Side-chain choices in a minibinder against a Bacteroidota RNA-binding protein

The starting design is a 71-residue minibinder that lays two helices against a largely helical site on its target, an RNA-binding protein from Bacteroidota, or possibly one domain of it.

Target sequence: MGSYSIGEALNLLLERSKWKPKVTELRMREEWEAITSKTIAKYTRDVKLQNGVLTIYTDVAPLKQELFFGKEQLIRNINEYFKEMVVNDIVVK

Starting design: SSPREAHEREKAAMLSELRPLFEKQAQIVKDKLAALIASGASKKAIDKTRNQLRKLEKFYAIEVKVVKADQ

A model of the two together, with the target as the first chain:
């Protein structure tokens, strides 16, 4: 009997499944504001996650620069949010 | 049975495992919430627990959506 947090059993079942990558991507998209900020979420058109690479789409050039130069901290924040290593790199398009 | 039928059975099996796990964990949070309310706990503590329940419900809904939509 371990000390599990809320949702941990659901996550453990998911870890064994072929659906994990799609679930993680959808959570990334739906929880993007909570992960980042109201401003970043407002100007993010979309996010995609494939093979550990998170692609962030935005039309706002100052935001592109901020995301690019801050990507190491953003990777840490995302992985802490999910409590696992879901992102290895960020590409801004 | 066809590969399509086998795939649909795999999806159904996954959904049937997810549901009781979700229901059990959701009930634990609901019981905690009810106890906090009954004891007159702070609004902050109650709202935190409501948020935990909403996050759990969202996790489950996302998982179900992805599995059901899988081709």
């Amino acid at each position: 009997m371990g000390s599990y947090s809320i949702g941990e059993a659901l996550n453990l079942l998911l870890e064994r499944s072929k659906w994990k990558p799609k679930v993680t991507e959808l959570r990334m998209r739906e929880e993007w504001e909570a992960i980042t900020s109201k401003t970043i979420a407002k100007y993010t058109r979309d996010v995609k996650l494939q093979n550990g690479v998170l692609t962030i789409y935005t039309d706002v050039a100052p935001l592109k620069q901020e995301l690019f130069f801050g990507k190491e901290q953003l990777i840490r924040n995302i992985n802490e949010y999910f409590k696992e290593m879901v992102v290895n790199d960020i590409v801004v398009k | 049975s066809s590969p399509r039928e086998a795939h649909e059975r795999e999806k159904a099996a996954m959904l049937s495992e997810l549901r009781p796990l979700f229901e059990k964990q959701a009930q634990i949070v609901k019981d905690k919430l009810a106890a906090l309310i009954a004891s007159g706990a702070s609004k902050k503590a109650i709202d935190k627990t409501r948020n935990q329940l909403r996050k759990l419900e969202k996790f489950y809904a996302i998982e179900v959506k992805v599995v059901k939509a899988d081709q």

The binder's first helix runs from the target's Lys18 and Trp19, past Leu13 and Leu10, to Ile6. Its second helix returns over the target's Arg27, Leu26 and Val23 to Trp19, so both helices touch that tryptophan. Every structure and every effect on binding described here comes from computation, and none has been measured.

1. Binder Ile62 rests against the target's Val23, Leu26 and Arg27, so what comes of changing isoleucine 62 to methionine? This design is expected to be a weaker binder than the start. Its placement on the target is uncertain, but a flexible chain may fill this spot less well than a compact, branched one.

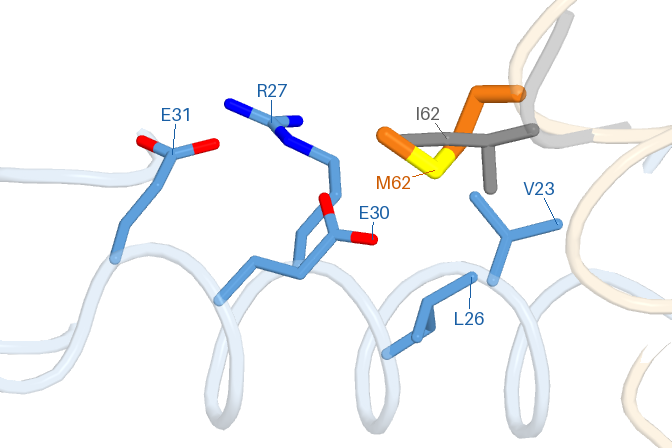
Isoleucine 62 to methionine near target Val23, Leu26 and Arg27, with the old side chain gray, the new one orange and target residues blue. Dashes in these pictures mark polar contacts in a single prediction; the discussion ignores those that don't recur across predictions.

2. What about glutamate 17 to tyrosine, at a first-helix position that touches the target's Leu13? A weaker binder is expected. An aromatic ring beside a leucine is chemically reasonable, and without a reliable model of the complex the loss goes unexplained.

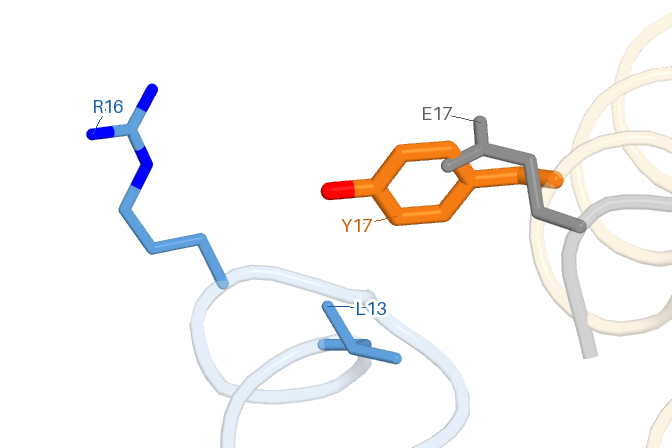
Glutamate 17 to tyrosine, beside target Leu13 and Arg16.

3. Binder Val66 sits among the target's Trp19, Lys22 and Val23. How does valine 66 to aspartate fare? It is expected to give a weaker binder, with no dependable arrangement on the target. Burying a charge beside tryptophan and valine probably costs more than the nearby lysine could repay.

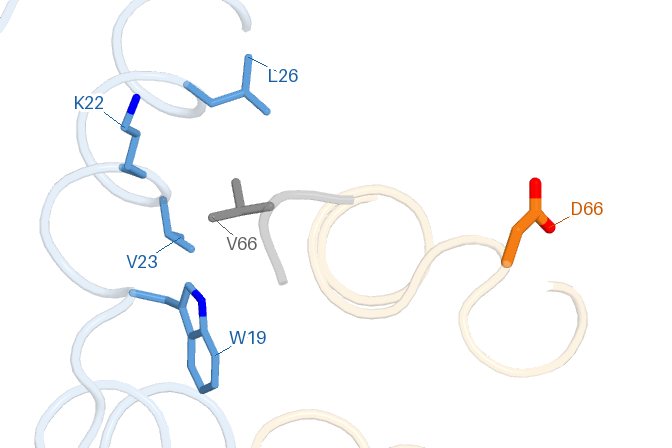
Valine 66 to aspartate, overlaid on the starting pose, with target Trp19, Lys22, Val23 and Leu26.

4. What follows from leucine 56 to arginine, where the second helix meets the target's Ile6? The design is expected to be a weaker binder. Its contacts cannot be trusted, though a long, charged side chain plausibly makes a poor partner for isoleucine.

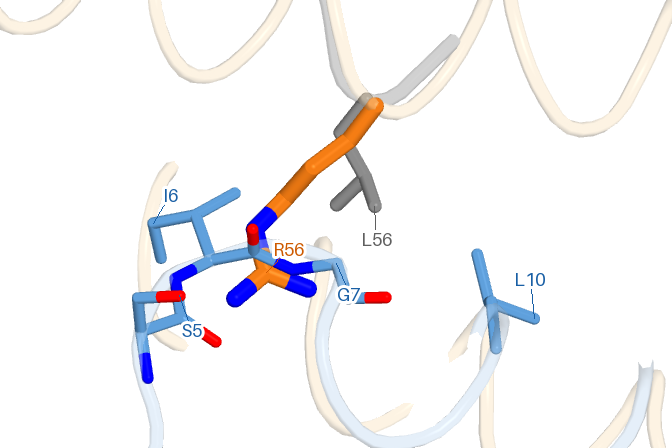
Leucine 56 to arginine, overlaid on the starting pose, near target Ile6, Gly7 and Leu10.

5. Binder Gln25 lies against Gly7 in a target loop. What does glutamine 25 to serine do? The expectation is a weaker binder, whose position on the target is unresolved. Serine may be too short to reach the loop.

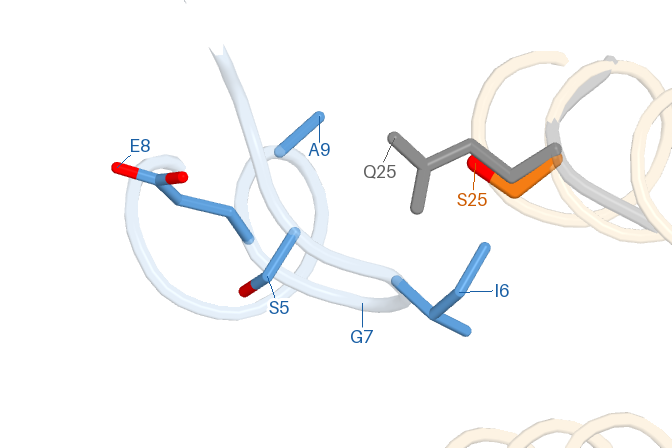
Glutamine 25 to serine, overlaid on the starting pose, near target Ile6, Gly7 and Ala9.

6. And glutamine 25 to threonine, at that same contact with the target's Gly7? This too is expected to be a weaker binder than the start, again without a clear placement. Serine and threonine are both shorter than glutamine and less suited to a helix, and either property could account for both results.

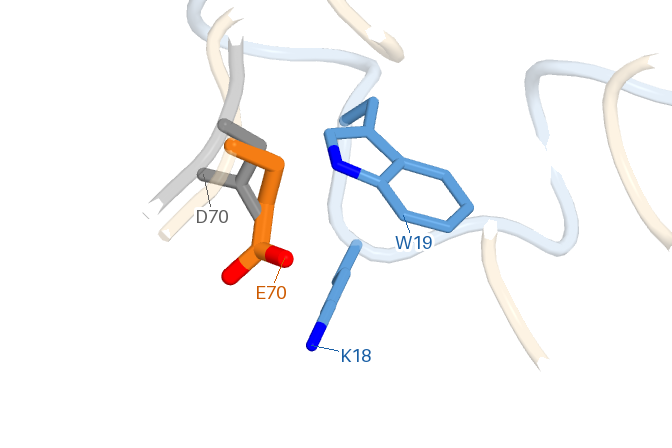
Glutamine 25 to threonine, overlaid on the starting pose, near target Ile6, Gly7 and Ala9.

7. Asp70, in the binder's tail, touches the target's Trp19 and forms a hydrogen bond with it. What is the effect of aspartate 70 to glutamate? The mutation is expected to make a weaker binder. The new geometry is uncertain, but since the charge is unchanged, the extra length may misalign the hydrogen bond.

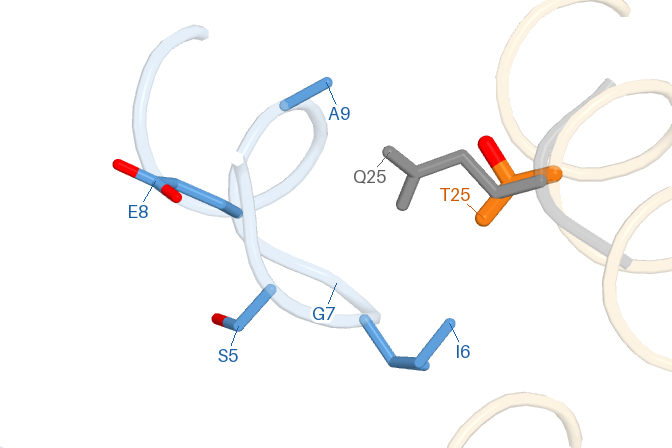
Aspartate 70 to glutamate, overlaid on the starting pose, with target Lys18 and Trp19.

8. Binder Lys68 makes no consistent contact with the target. Does lysine 68 to proline matter? It does, as the design is expected to be a weaker binder. No reliable complex emerges. Proline disrupts helices, so it may disturb the neighboring binder residues that meet the target's Trp19.

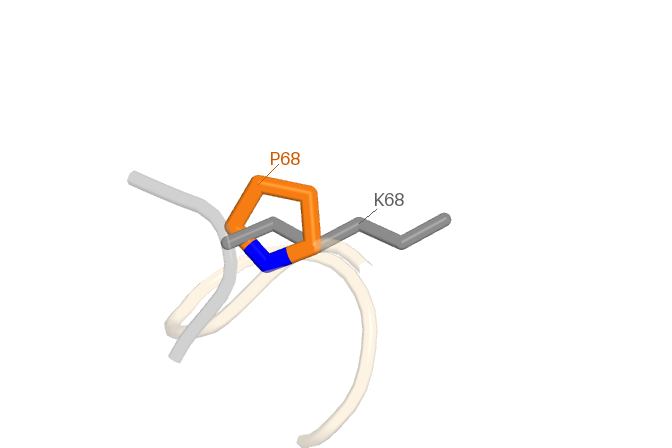
Lysine 68 to proline, overlaid on the starting pose, with no target residue near enough to draw.

9. Binder Lys65 only grazes the target's Leu26 and Glu30. Where does lysine 65 to tyrosine lead? It leads to an expected weaker binder, and the starting design remains the current lead. The ring cannot be placed with confidence, but losing a positive charge near the target's glutamate may contribute.

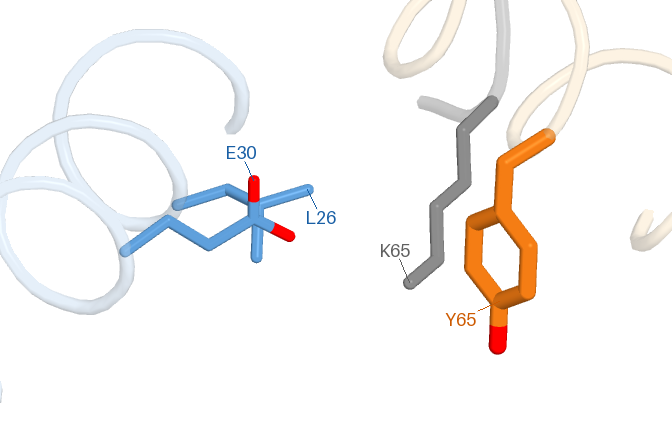
Lysine 65 to tyrosine, overlaid on the starting pose, with target Leu26 and Glu30.

10. Binder Met14 lies among the target's Leu13, Ser17 and Trp19. What happens with methionine 14 to phenylalanine? This design is expected to be a far stronger binder, and it becomes the current lead. Phe14 keeps those partners and adds the target's Leu14, while binder Leu18 gains a contact with the target's Leu10. The broad, rigid ring probably fills this hydrophobic patch more completely than methionine does.

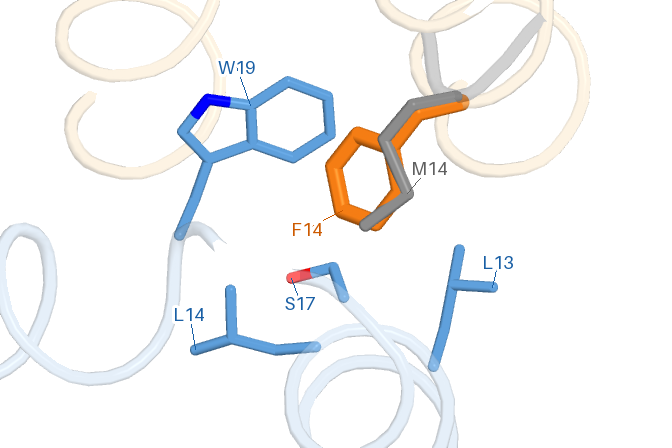
Methionine 14 to phenylalanine, among target Leu13, Leu14, Ser17 and Trp19.

11. With Phe14 in the binder, what comes of lysine 11 to leucine, where the lysine lies against the target's Trp19? A far weaker binder than the current lead is expected, and its placement is unclear. Lysine may suit this spot because its long chain can line the ring while its charged tip stays in water.

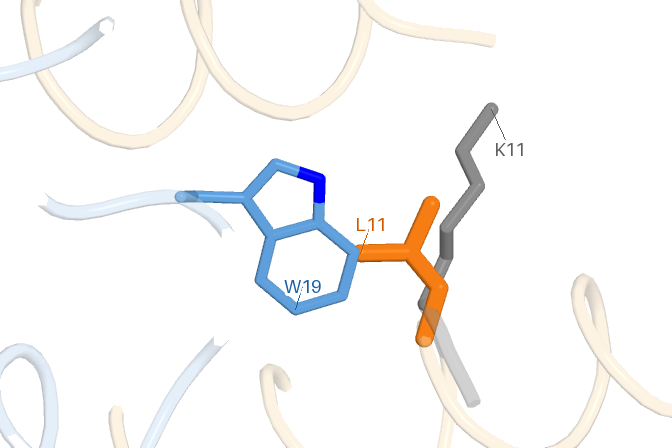
Lysine 11 to leucine, overlaid on the current lead's pose, beside target Trp19.

12. How does phenylalanine 14 to leucine fare, given that the ring touches the target's Leu13, Leu14, Ser17 and Trp19? The design is expected to be a far weaker binder, with no trustworthy contacts to inspect. Leucine and methionine both fall well short of phenylalanine, which suggests that the ring's size or flat shape matters beyond its hydrophobicity.

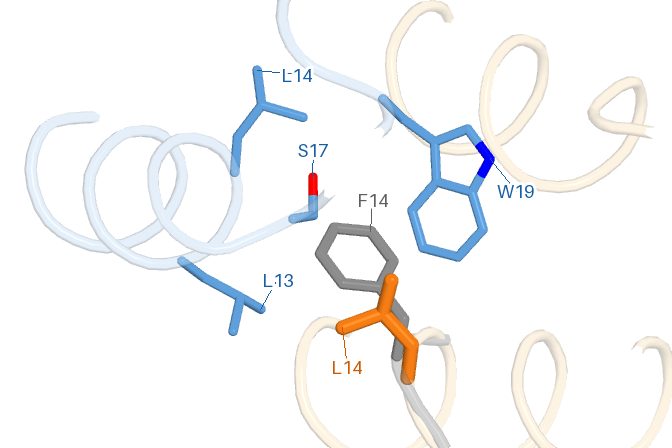
Phenylalanine 14 to leucine, overlaid on the current lead's pose, with target Leu13, Leu14, Ser17 and Trp19.

13. In the current lead, Phe59 reaches the target's Leu10, Asn11, Leu14 and Arg27. What does phenylalanine 59 to threonine change? The design is expected to be about as strong a binder, and the mutation is not carried forward. Thr59 retains only the target's Leu10, so the contacts do not explain the tie. A side chain can apparently touch a wide area without being essential.

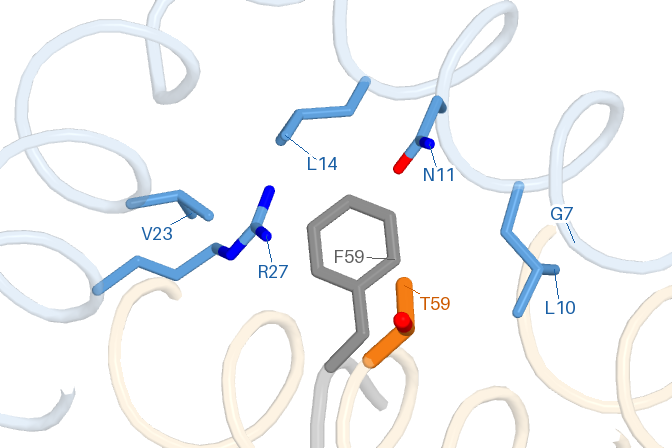
Phenylalanine 59 to threonine, near target Leu10, Asn11, Leu14 and Arg27.

14. What about lysine 11 to isoleucine, again replacing the lysine that meets the target's Trp19? This is expected to be a far weaker binder. Ile11 still touches the tryptophan, so contact alone is not enough. Like leucine, isoleucine lacks lysine's reach and charge, and either loss could be responsible.

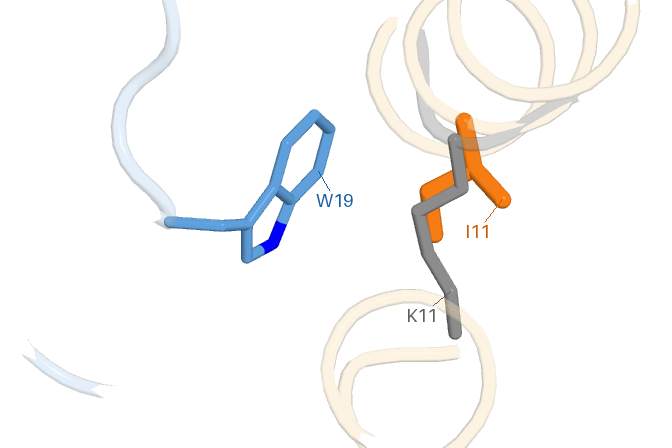
Lysine 11 to isoleucine, beside target Trp19.

15. Binder Glu63 sits against the target's Leu14 and Val23. What results from glutamate 63 to isoleucine? A stronger binder is expected, and this design, which keeps Phe14, becomes the current lead. Ile63 has the same partners, so the likely benefit is a nonpolar side chain replacing a charge against nonpolar surface. Elsewhere, binder Gln25 gains a contact with the target's Ala9, and binder Leu18 loses its contact with the target's Leu10.

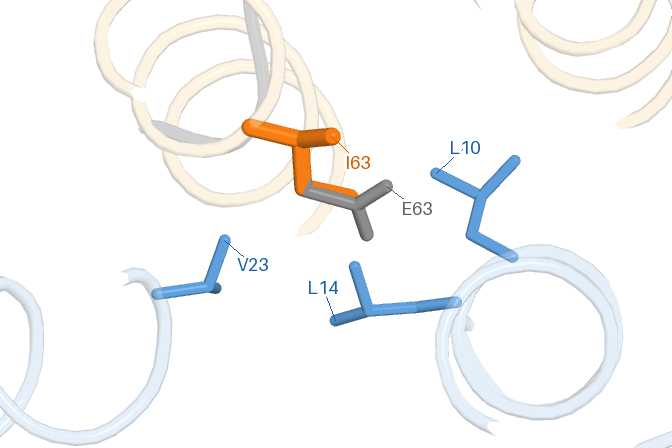
Glutamate 63 to isoleucine, with target Leu10, Leu14 and Val23.

16. Binder Ile62 now touches the target's Leu26, Arg27 and Glu30. How does isoleucine 62 to asparagine compare? It is expected to give a weaker binder and is not kept. Asn62 still meets the target's Leu26 and forms a hydrogen bond with Glu30, but loses Arg27. Binder Phe59 also loses the target's Asn11 and Arg27, and binder Gln25 loses Ala9, although binder Leu18 regains Leu10. The hydrogen bond seemingly fails to repay the lost packing.

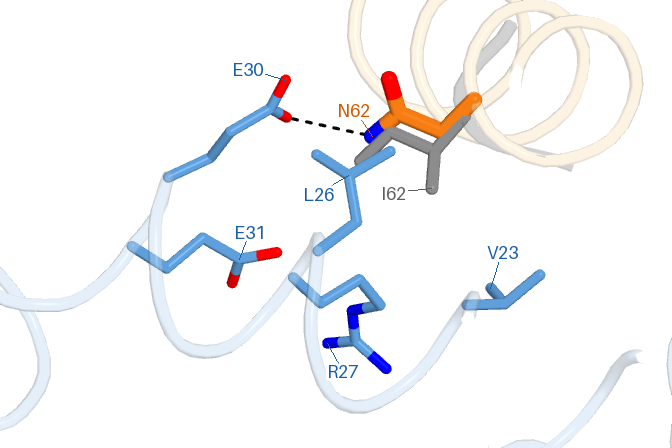
Isoleucine 62 to asparagine, near target Leu26, Arg27 and Glu30.

The best design of the series combines methionine 14 to phenylalanine with glutamate 63 to isoleucine. It is expected to be a far stronger binder than the start, and its interface is modelled with confidence.

Final design: SSPREAHEREKAAFLSELRPLFEKQAQIVKDKLAALIASGASKKAIDKTRNQLRKLEKFYAIIVKVVKADQ

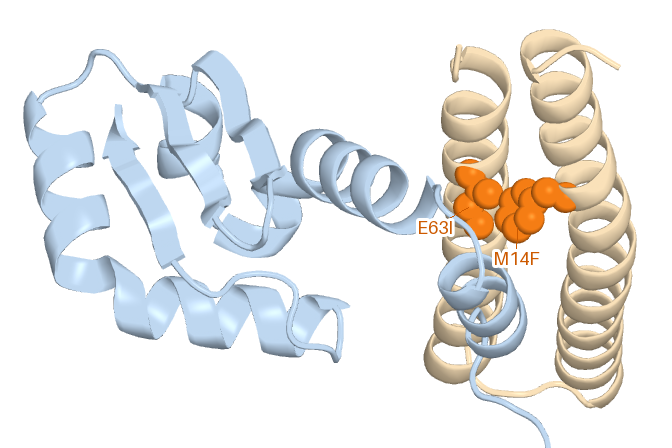
The whole final complex, with the target pale blue, the binder pale orange and the side chains that differ from the start as orange spheres.

What, then, does this target want from a binder? The predictions favor well-shaped nonpolar side chains over its Leu13, Leu14, Trp19 and Val23, above all phenylalanine at binder position 14, followed by isoleucine at 63. They also favor keeping the binder's hydrophobic Leu56, Ile62 and Val66, whereas position 59 tolerates the smaller threonine. Around the target's Trp19 they prefer a long, charged lysine at binder position 11 and a short, hydrogen-bonding aspartate at 70. The binder's Glu17, Gln25 and Lys65 also outrank their replacements, and Lys65 forms a salt bridge with the target's Glu30 in the final model.

The predictions disfavor arginine at binder position 56, aspartate at 66, short polar residues at 25, tyrosine at 17 or 65, and proline at 68, though the reasons are tentative because those designs have no reliable placement. The largest predicted losses come from giving up the ring at 14 or putting a branched hydrophobic residue at 11, so nonpolar character is favored only where its position and shape suit the target.